Nanobody mutations against a gammaproteobacterial nuclear transport factor 2 family protein

A phenylalanine on a helix stands out at the site considered here, on a nuclear transport factor 2 family protein from Gammaproteobacteria. Around it lie further aromatic side chains, methionines and charged groups. The binder was a 116-residue nanobody, numbered sequentially rather than by an antibody scheme. All structures and binding effects came from calculation, not experiment.

Target: MQEKIPQQLALLYAKYVDDKEFDKMGAIMVDDVKMGSHGFGSNTLEEFKEQLKFLDTFSATMHLIGNQLGEWDGDNYSGETYCVASHIYEKDGVPHKMEMGIRYTDSISAVGDTYKYTERYLNVVWEQDLPLTMG

Starting nanobody: EVQLVESGGGLVQAGGSLRLSCAASGSTVSDNWVGWYRQAPGKQRVVVASIFKNDKPVYSNSVKGRFTISRDNAKNTVYLQMNSLKPEDTAVYYCWLMERMTRNYWGQGTQVTVSS

The predicted pose of the binder on its target:
Amino acid sequence: MQEKIPQQLALLYAKYVDDKEFDKMGAIMVDDVKMGSHGFGSNTLEEFKEQLKFLDTFSATMHLIGNQLGEWDGDNYSGETYCVASHIYEKDGVPHKMEMGIRYTDSISAVGDTYKYTERYLNVVWEQDLPLTMG
Amino acid sequence: EVQLVESGGGLVQAGGSLRLSCAASGSTVSDNWVGWYRQAPGKQRVVVASIFKNDKPVYSNSVKGRFTISRDNAKNTVYLQMNSLKPEDTAVYYCWLMERMTRNYWGQGTQVTVSS
Repeated sequence: MQEKIPQQLALLYAKYVDDKEFDKMGAIMVDDVKMGSHGFGSNTLEEFKEQLKFLDTFSATMHLIGNQLGEWDGDNYSGETYCVASHIYEKDGVPHKMEMGIRYTDSISAVGDTYKYTERYLNVVWEQDLPLTMG
Repeated sequence: EVQLVESGGGLVQAGGSLRLSCAASGSTVSDNWVGWYRQAPGKQRVVVASIFKNDKPVYSNSVKGRFTISRDNAKNTVYLQMNSLKPEDTAVYYCWLMERMTRNYWGQGTQVTVSS
């Protein structure tokens, strides 16, 4: 049960982002979750949900979750999750895909009878932005 | 070297307007995610507005309908038009630019103070 929690939370995160179900983030994140990247971030769930609205810029996203490695210390998890995130938008009538290779650094803790993210740091390994042909 | 220089802050009465400008050098506002953040005393820096390569602005709920982000690509400059200002808009406003989705650059900030 505990062994599957990090994968389940990462999959739910990807689903909620891709479906733009930002109001559901409270099910997988604590109220004072720390979300970070490269010198900025958010210190509360509400701040993070406001930042997620910037994804309305994209007509579609897809977060493909991959490799995951980490360890439990009691009810606290520290680990890393690999993700390829694709973002579709249009510029001057031409569809584009902006794609990111991501390694998340994840912290998860017990909250009552469930587990939630306490921290997630986004480290982008690569980015590519190319025209997209829609089939 | 990327540099962002904000201007246009100041003291204004509630209901008033201000226009912030951010001149960028060493990077281009048209090719990157750009925007404005603000930081009230003792609080975290939070996003106000942003604009991506496709010129589709996004706003936080607290400023929607009152603030307008725009950019002039020829002048390499980002603007924030702030109307119907409220005391809770009092903060240091920072210009922000992100290159390659990994490199964040910040201006030094410009103070906006809204008196009641």

At the start, the nanobody's CDR2 lay against target F54, T57, F58 and Y89, while CDR3 reached target H38, F40, M98, M100, V124 and E127. Each design was made from the baseline, the best design up to that point, and compared with it.

1. S50→T/M101→A/T102→H changed both loops. S50 in CDR2 had touched target F54. In CDR3, M101 had rested on target M98, M100 and E127, and T102 on target V124. The combination was predicted to destabilize the complex, and no reliable pose emerged. Stripping the methionine to a methyl group may have cost hydrophobic contact, but the blame could not be assigned.

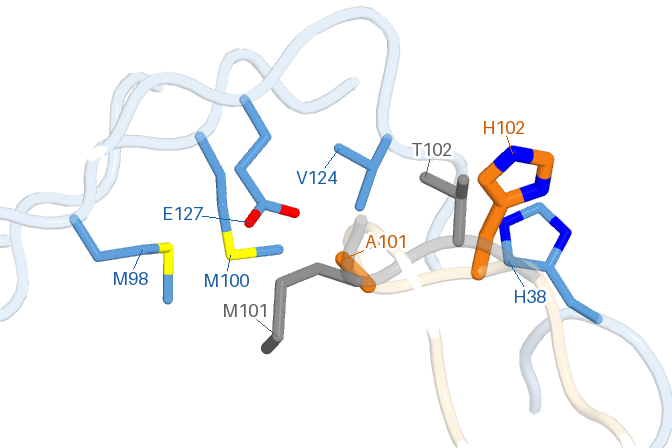
M101→A and T102→H laid onto the baseline pose near target H38, M98, M100, V124 and E127, with old side chains gray, new ones orange and target residues blue. In every panel, a dashed line is a polar contact in that particular model; the text follows the consensus of the predictions, so the two can differ.

2. F52→M replaced a CDR2 ring that sat against target T57, F58 and Y89. Predicted affinity weakened, and the binder could not be placed with confidence. A flexible methionine probably matched this aromatic patch less well than a flat ring.

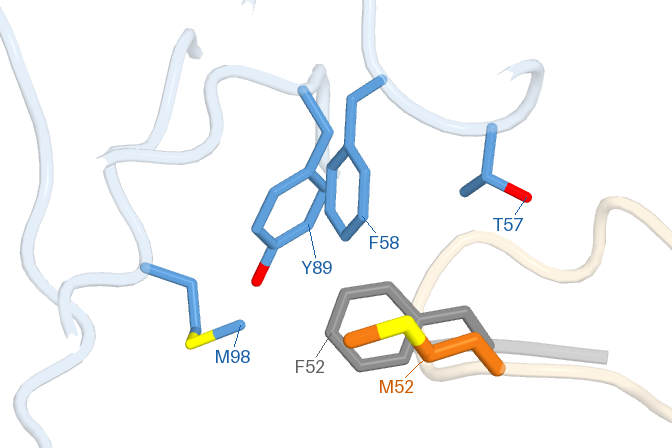
F52→M beside target T57, F58, Y89 and M98.

3. V58→T/M101→W/N104→H altered the CDR2 valine on target F54 and T57, the methionine on target M98, M100 and E127, and a CDR3 asparagine that touched target F40 and hydrogen-bonded to the target H38 backbone. The nanobody became a weaker binder in the model. With no trustworthy pose, the three effects could not be separated.

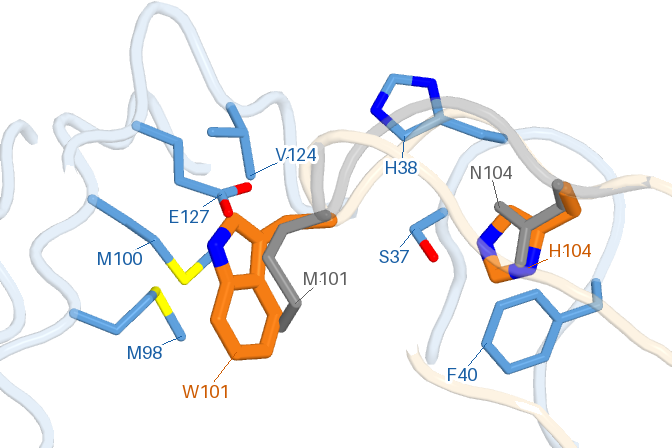
M101→W and N104→H laid onto the baseline pose among target S37, H38, F40, M98, M100, V124 and E127.

4. N54→W enlarged a CDR2 residue that leaned on target Y89. The computed effect on binding was unfavorable, and the pose was uncertain. The indole may have been too bulky for that spot.

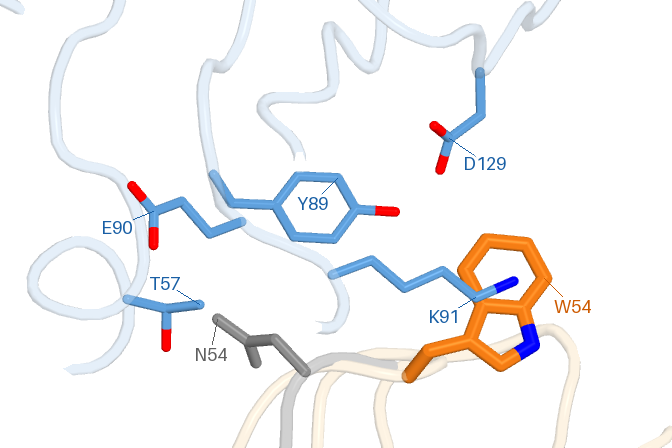
N54→W near target T57, Y89, E90, K91 and D129.

5. V58→I/M101→F kept both positions hydrophobic, one facing target F54 and T57, the other target M98, M100 and E127. The prediction was essentially no change in binding, so the starting sequence remained the baseline. I58 traded target F54 for target D56, while F101 reproduced the methionine's contacts, including its backbone hydrogen bond to target E127. The extra bulk apparently bought little.

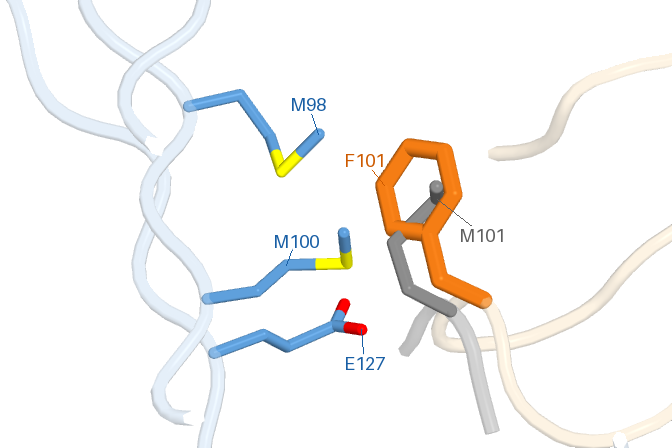
M101→F against target M98, M100 and E127.

6. R100→S/M101→W changed a CDR3 arginine that only grazed target E127, along with the methionine on target M98, M100 and E127. The model put affinity far higher than before, and this became the baseline. W101 kept the backbone bond to target E127, lay against target S37, H38, M100 and V124, and hydrogen-bonded to S37. Binder W96 and M98 also gained contact with target F40, and binder T102 with target H38. An indole offers both a broad face and a hydrogen-bond donor, which plausibly suited this site. S100 remained marginal to the interface, but losing the arginine may have helped the loop settle.

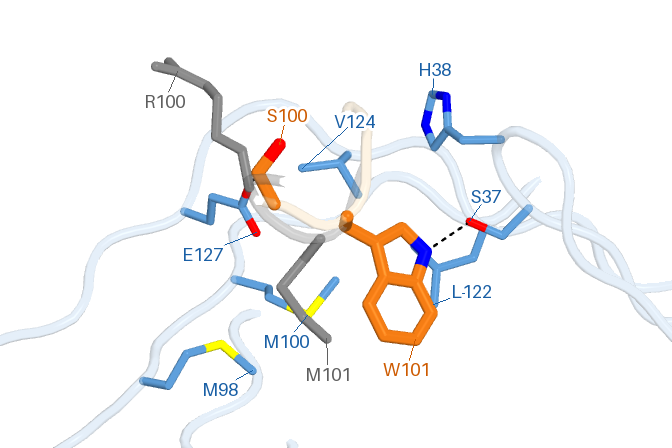
R100→S and M101→W with target S37, H38, M98, M100, L122, V124 and E127.

7. N104→H replaced an asparagine that, in the new baseline, touched only target F40. It was predicted to stabilize the complex and was carried forward. H104 hydrogen-bonded to the target H38 backbone and lay over target G39 and F40, so the imidazole seemed to supply polar bonding and ring packing together. Design 3 had also contained W101 and H104, which suggested that its trouble lay in V58→T or in retaining R100.

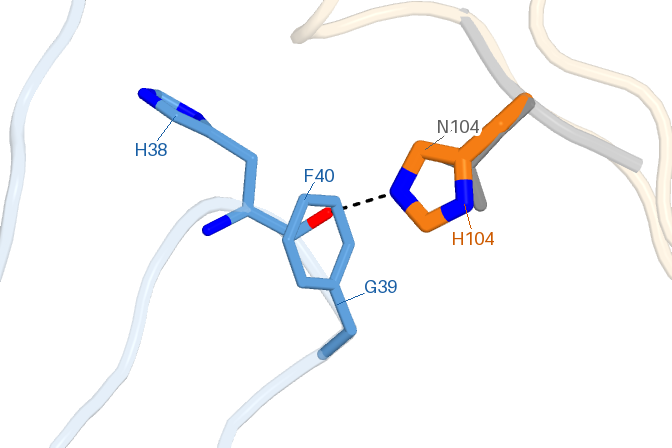
N104→H beside target H38, G39 and F40.

8. D31→N/F52→Y/P57→A changed the ring on target T57, F58 and Y89, plus a CDR1 aspartate and a CDR2 proline that had no persistent contacts. Predicted affinity improved, and all three joined the baseline. Y52 kept the same partners, N31 brushed target K91, and A57 stayed off the interface. Framework Q44 gained contact with target E47, while binder K56 lost a hydrogen bond to the target D56 backbone. These small shifts did not explain the gain.

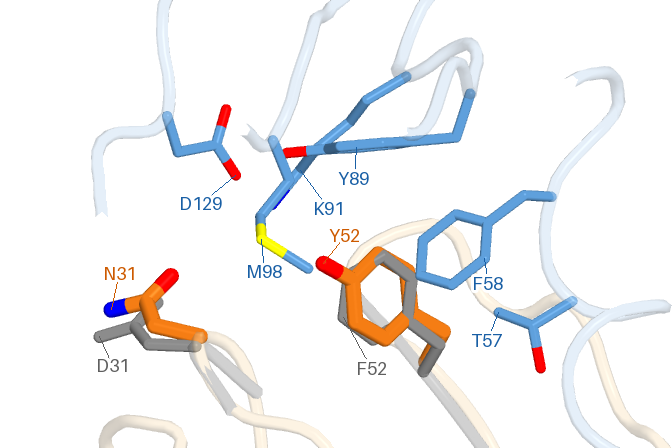
F52→Y and D31→N near target T57, F58, Y89, K91, M98 and D129.

9. N54→F/H104→I put hydrophobes at two polar positions. N54 had by now lain against target Y89 and K91 and bonded to the target E90 backbone, while H104 bonded to the target H38 backbone and covered G39 and F40. The modelled nanobody became a much weaker binder, with no dependable pose. Neither new side chain can hydrogen-bond, a likely cause, though their shares were unknown.

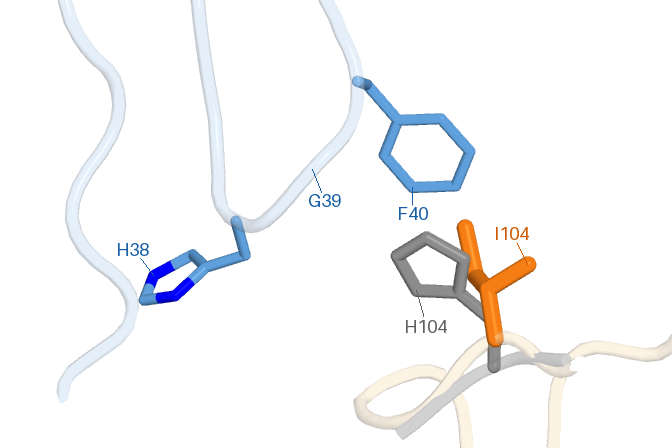
H104→I laid onto the baseline pose at target H38, G39 and F40.

10. N54→G/V58→A/Y59→W reworked CDR2, where N54 met target Y89, E90 and K91, V58 met target F54, D56 and T57, and Y59 skimmed target F54. The computed effect was strongly unfavorable. G54 lost the hydrogen bond and most contact, A58 retained only target F54, and W59 hardly reached target E50 and K53. Binder W33 left target T57 and F58, and binder M98 left target F40. The two truncations probably loosened the interface more than new contacts, from binder N31 to target K91 and binder V47 to target Q51, could offset.

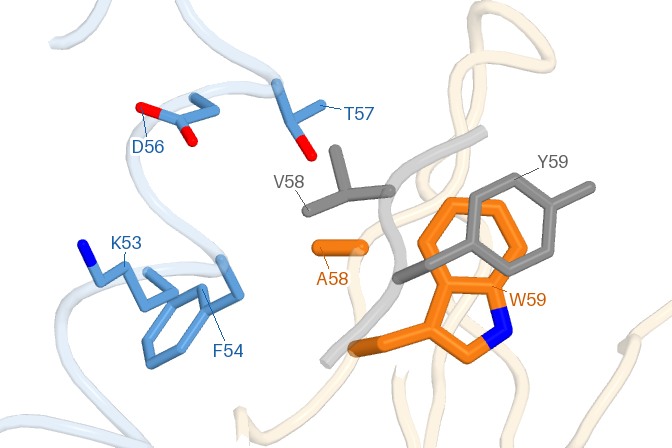
V58→A and Y59→W near target K53, F54, D56 and T57.

11. T102→Y placed a ring where threonine touched target H38 and V124. The prediction was reduced binding. Yet Y102 kept both partners and added a hydrogen bond to the target V124 backbone, and binder W101 reached target L122. The contacts did not account for the loss.

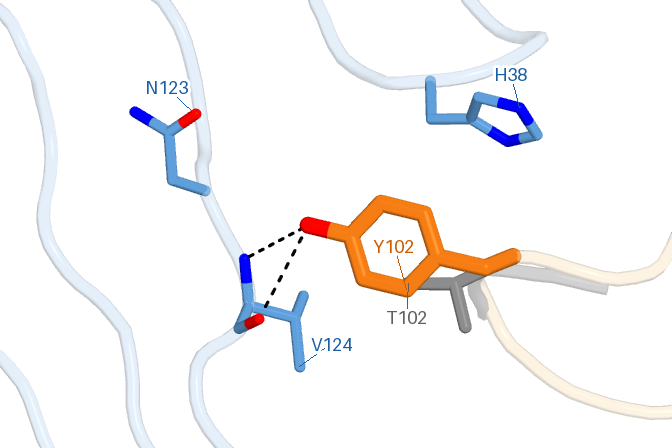
T102→Y beside target H38, N123 and V124.

12. W101→T removed the indole that bonded to target S37 and spanned target H38, F40, M100 and V124. The model left affinity lower than before. T101 still met target M100 and V124, kept the backbone bond to target E127 and added another hydrogen bond to it. However, it no longer reached target S37, H38 or F40, and binder M98 slipped off F40. An extra polar bond apparently could not replace the ring.

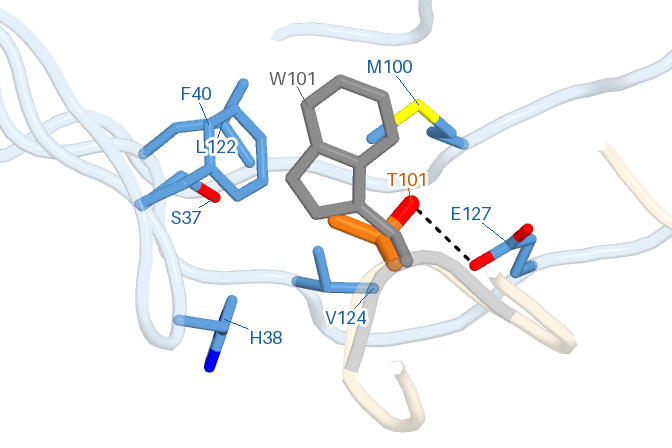
W101→T among target S37, H38, F40, M100, L122, V124 and E127.

13. K56→R/V58→A changed a CDR2 lysine resting on target T57 and the valine on target F54, D56 and T57. The pair was predicted to destabilize the complex severely. R56 merely brushed target D56, and A58 again held only target F54. Binder W33, M98 and H104 lost target T57, F40 and G39, respectively. The resemblance to design 10 implicated the alanine, although it was never tested alone.

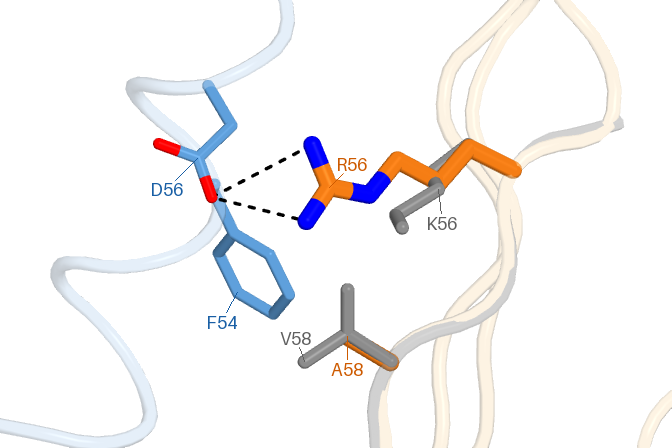
V58→A and K56→R near target F54 and D56, with the old binder laid onto the new pose.

14. S50→N lengthened the small residue against target F54. Predicted affinity weakened sharply. N50 still touched that ring, but contacts shifted elsewhere: binder V47, V58 and W101 picked up target E50, K53 and L122, respectively, while binder T102 lost target V124. A larger polar group against the phenylalanine may have nudged the whole nanobody out of register.

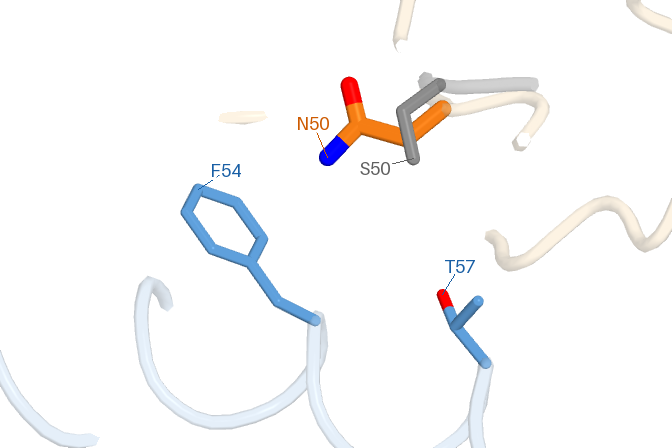
S50→N beside target F54 and T57.

15. K53→R/Y59→W/T102→L changed the CDR2 lysine paired with target D129, the tyrosine skimming target F54, and the threonine on target H38 and V124. The result was a weaker binder in the model. R53 kept the salt bridge and added a backbone hydrogen bond to target K91, W59 stayed peripheral, and L102 kept the threonine's partners. Binder Q44 lost target E47, but the contacts offered no clear explanation.

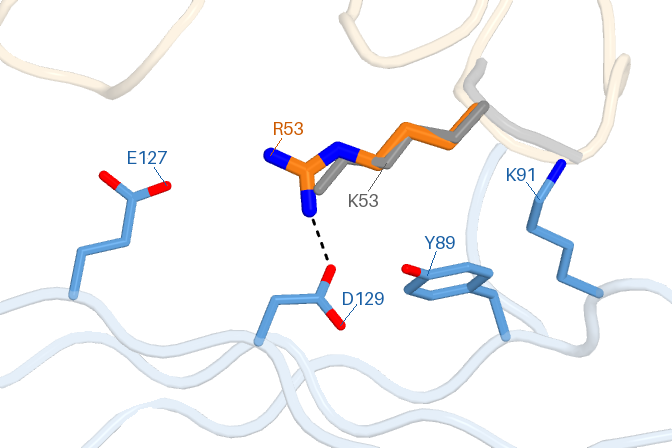
K53→R near target Y89, K91, E127 and D129.

16. H104→S shortened the residue that bonded to the target H38 backbone and covered target G39 and F40. The computed effect was highly unfavorable. S104 touched only target G39. Binder W33 moved from target T57 and F58 to F40, binder Q44 lost target E47, and binder Y52 and N54 found new partners in target F54 and T57. Serine was probably too short to make the histidine's bond or cover F40, letting the pose shift.

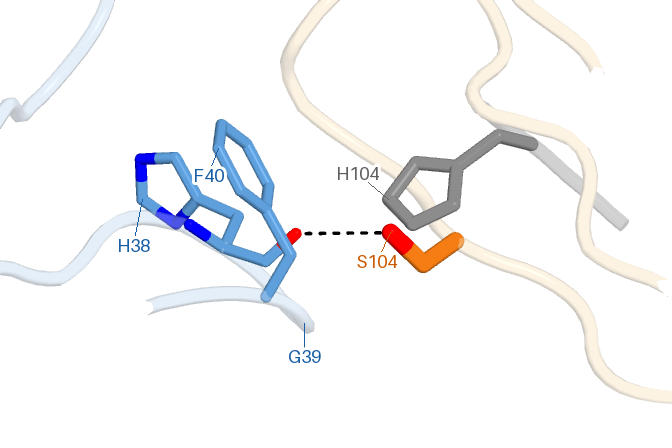
H104→S at target H38, G39 and F40.

Design 8 was the best overall, carrying D31→N/F52→Y/P57→A/R100→S/M101→W/N104→H. It was predicted to bind far better than the starting nanobody, with a confidently modelled interface.

Final nanobody: EVQLVESGGGLVQAGGSLRLSCAASGSTVSNNWVGWYRQAPGKQRVVVASIYKNDKAVYSNSVKGRFTISRDNAKNTVYLQMNSLKPEDTAVYYCWLMESWTRHYWGQGTQVTVSS

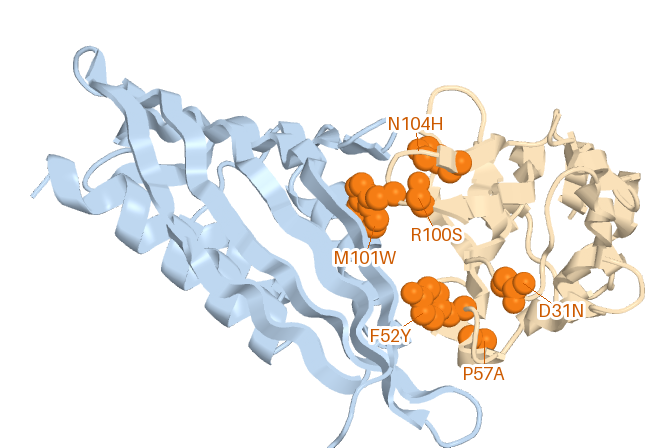
The whole final complex, with the target pale blue, the binder pale orange and the side chains that differ from the start as orange spheres.

Against this target, the predictions favored rings that also hydrogen-bond in CDR3: tryptophan at binder position 101, alongside S100, reaching target S37 and the surface around M100 and V124, and histidine at 104, bonding to the target H38 backbone and covering F40. In CDR2 they favored an aromatic at 52 against target T57, F58 and Y89, a small serine at 50 against target F54, and a branched hydrophobe at 58 on the same helix. Asparagine at 54, bonded to the target E90 backbone, and lysine at 53, paired with target D129, completed that side.

The models argued against shrinking binder positions 101 or 104, putting methionine at 52, or enlarging 50, 54 or 102. Alanine at 58 also looked costly, though it was seen only in combination. Added hydrogen bonds alone did not ensure better predicted binding.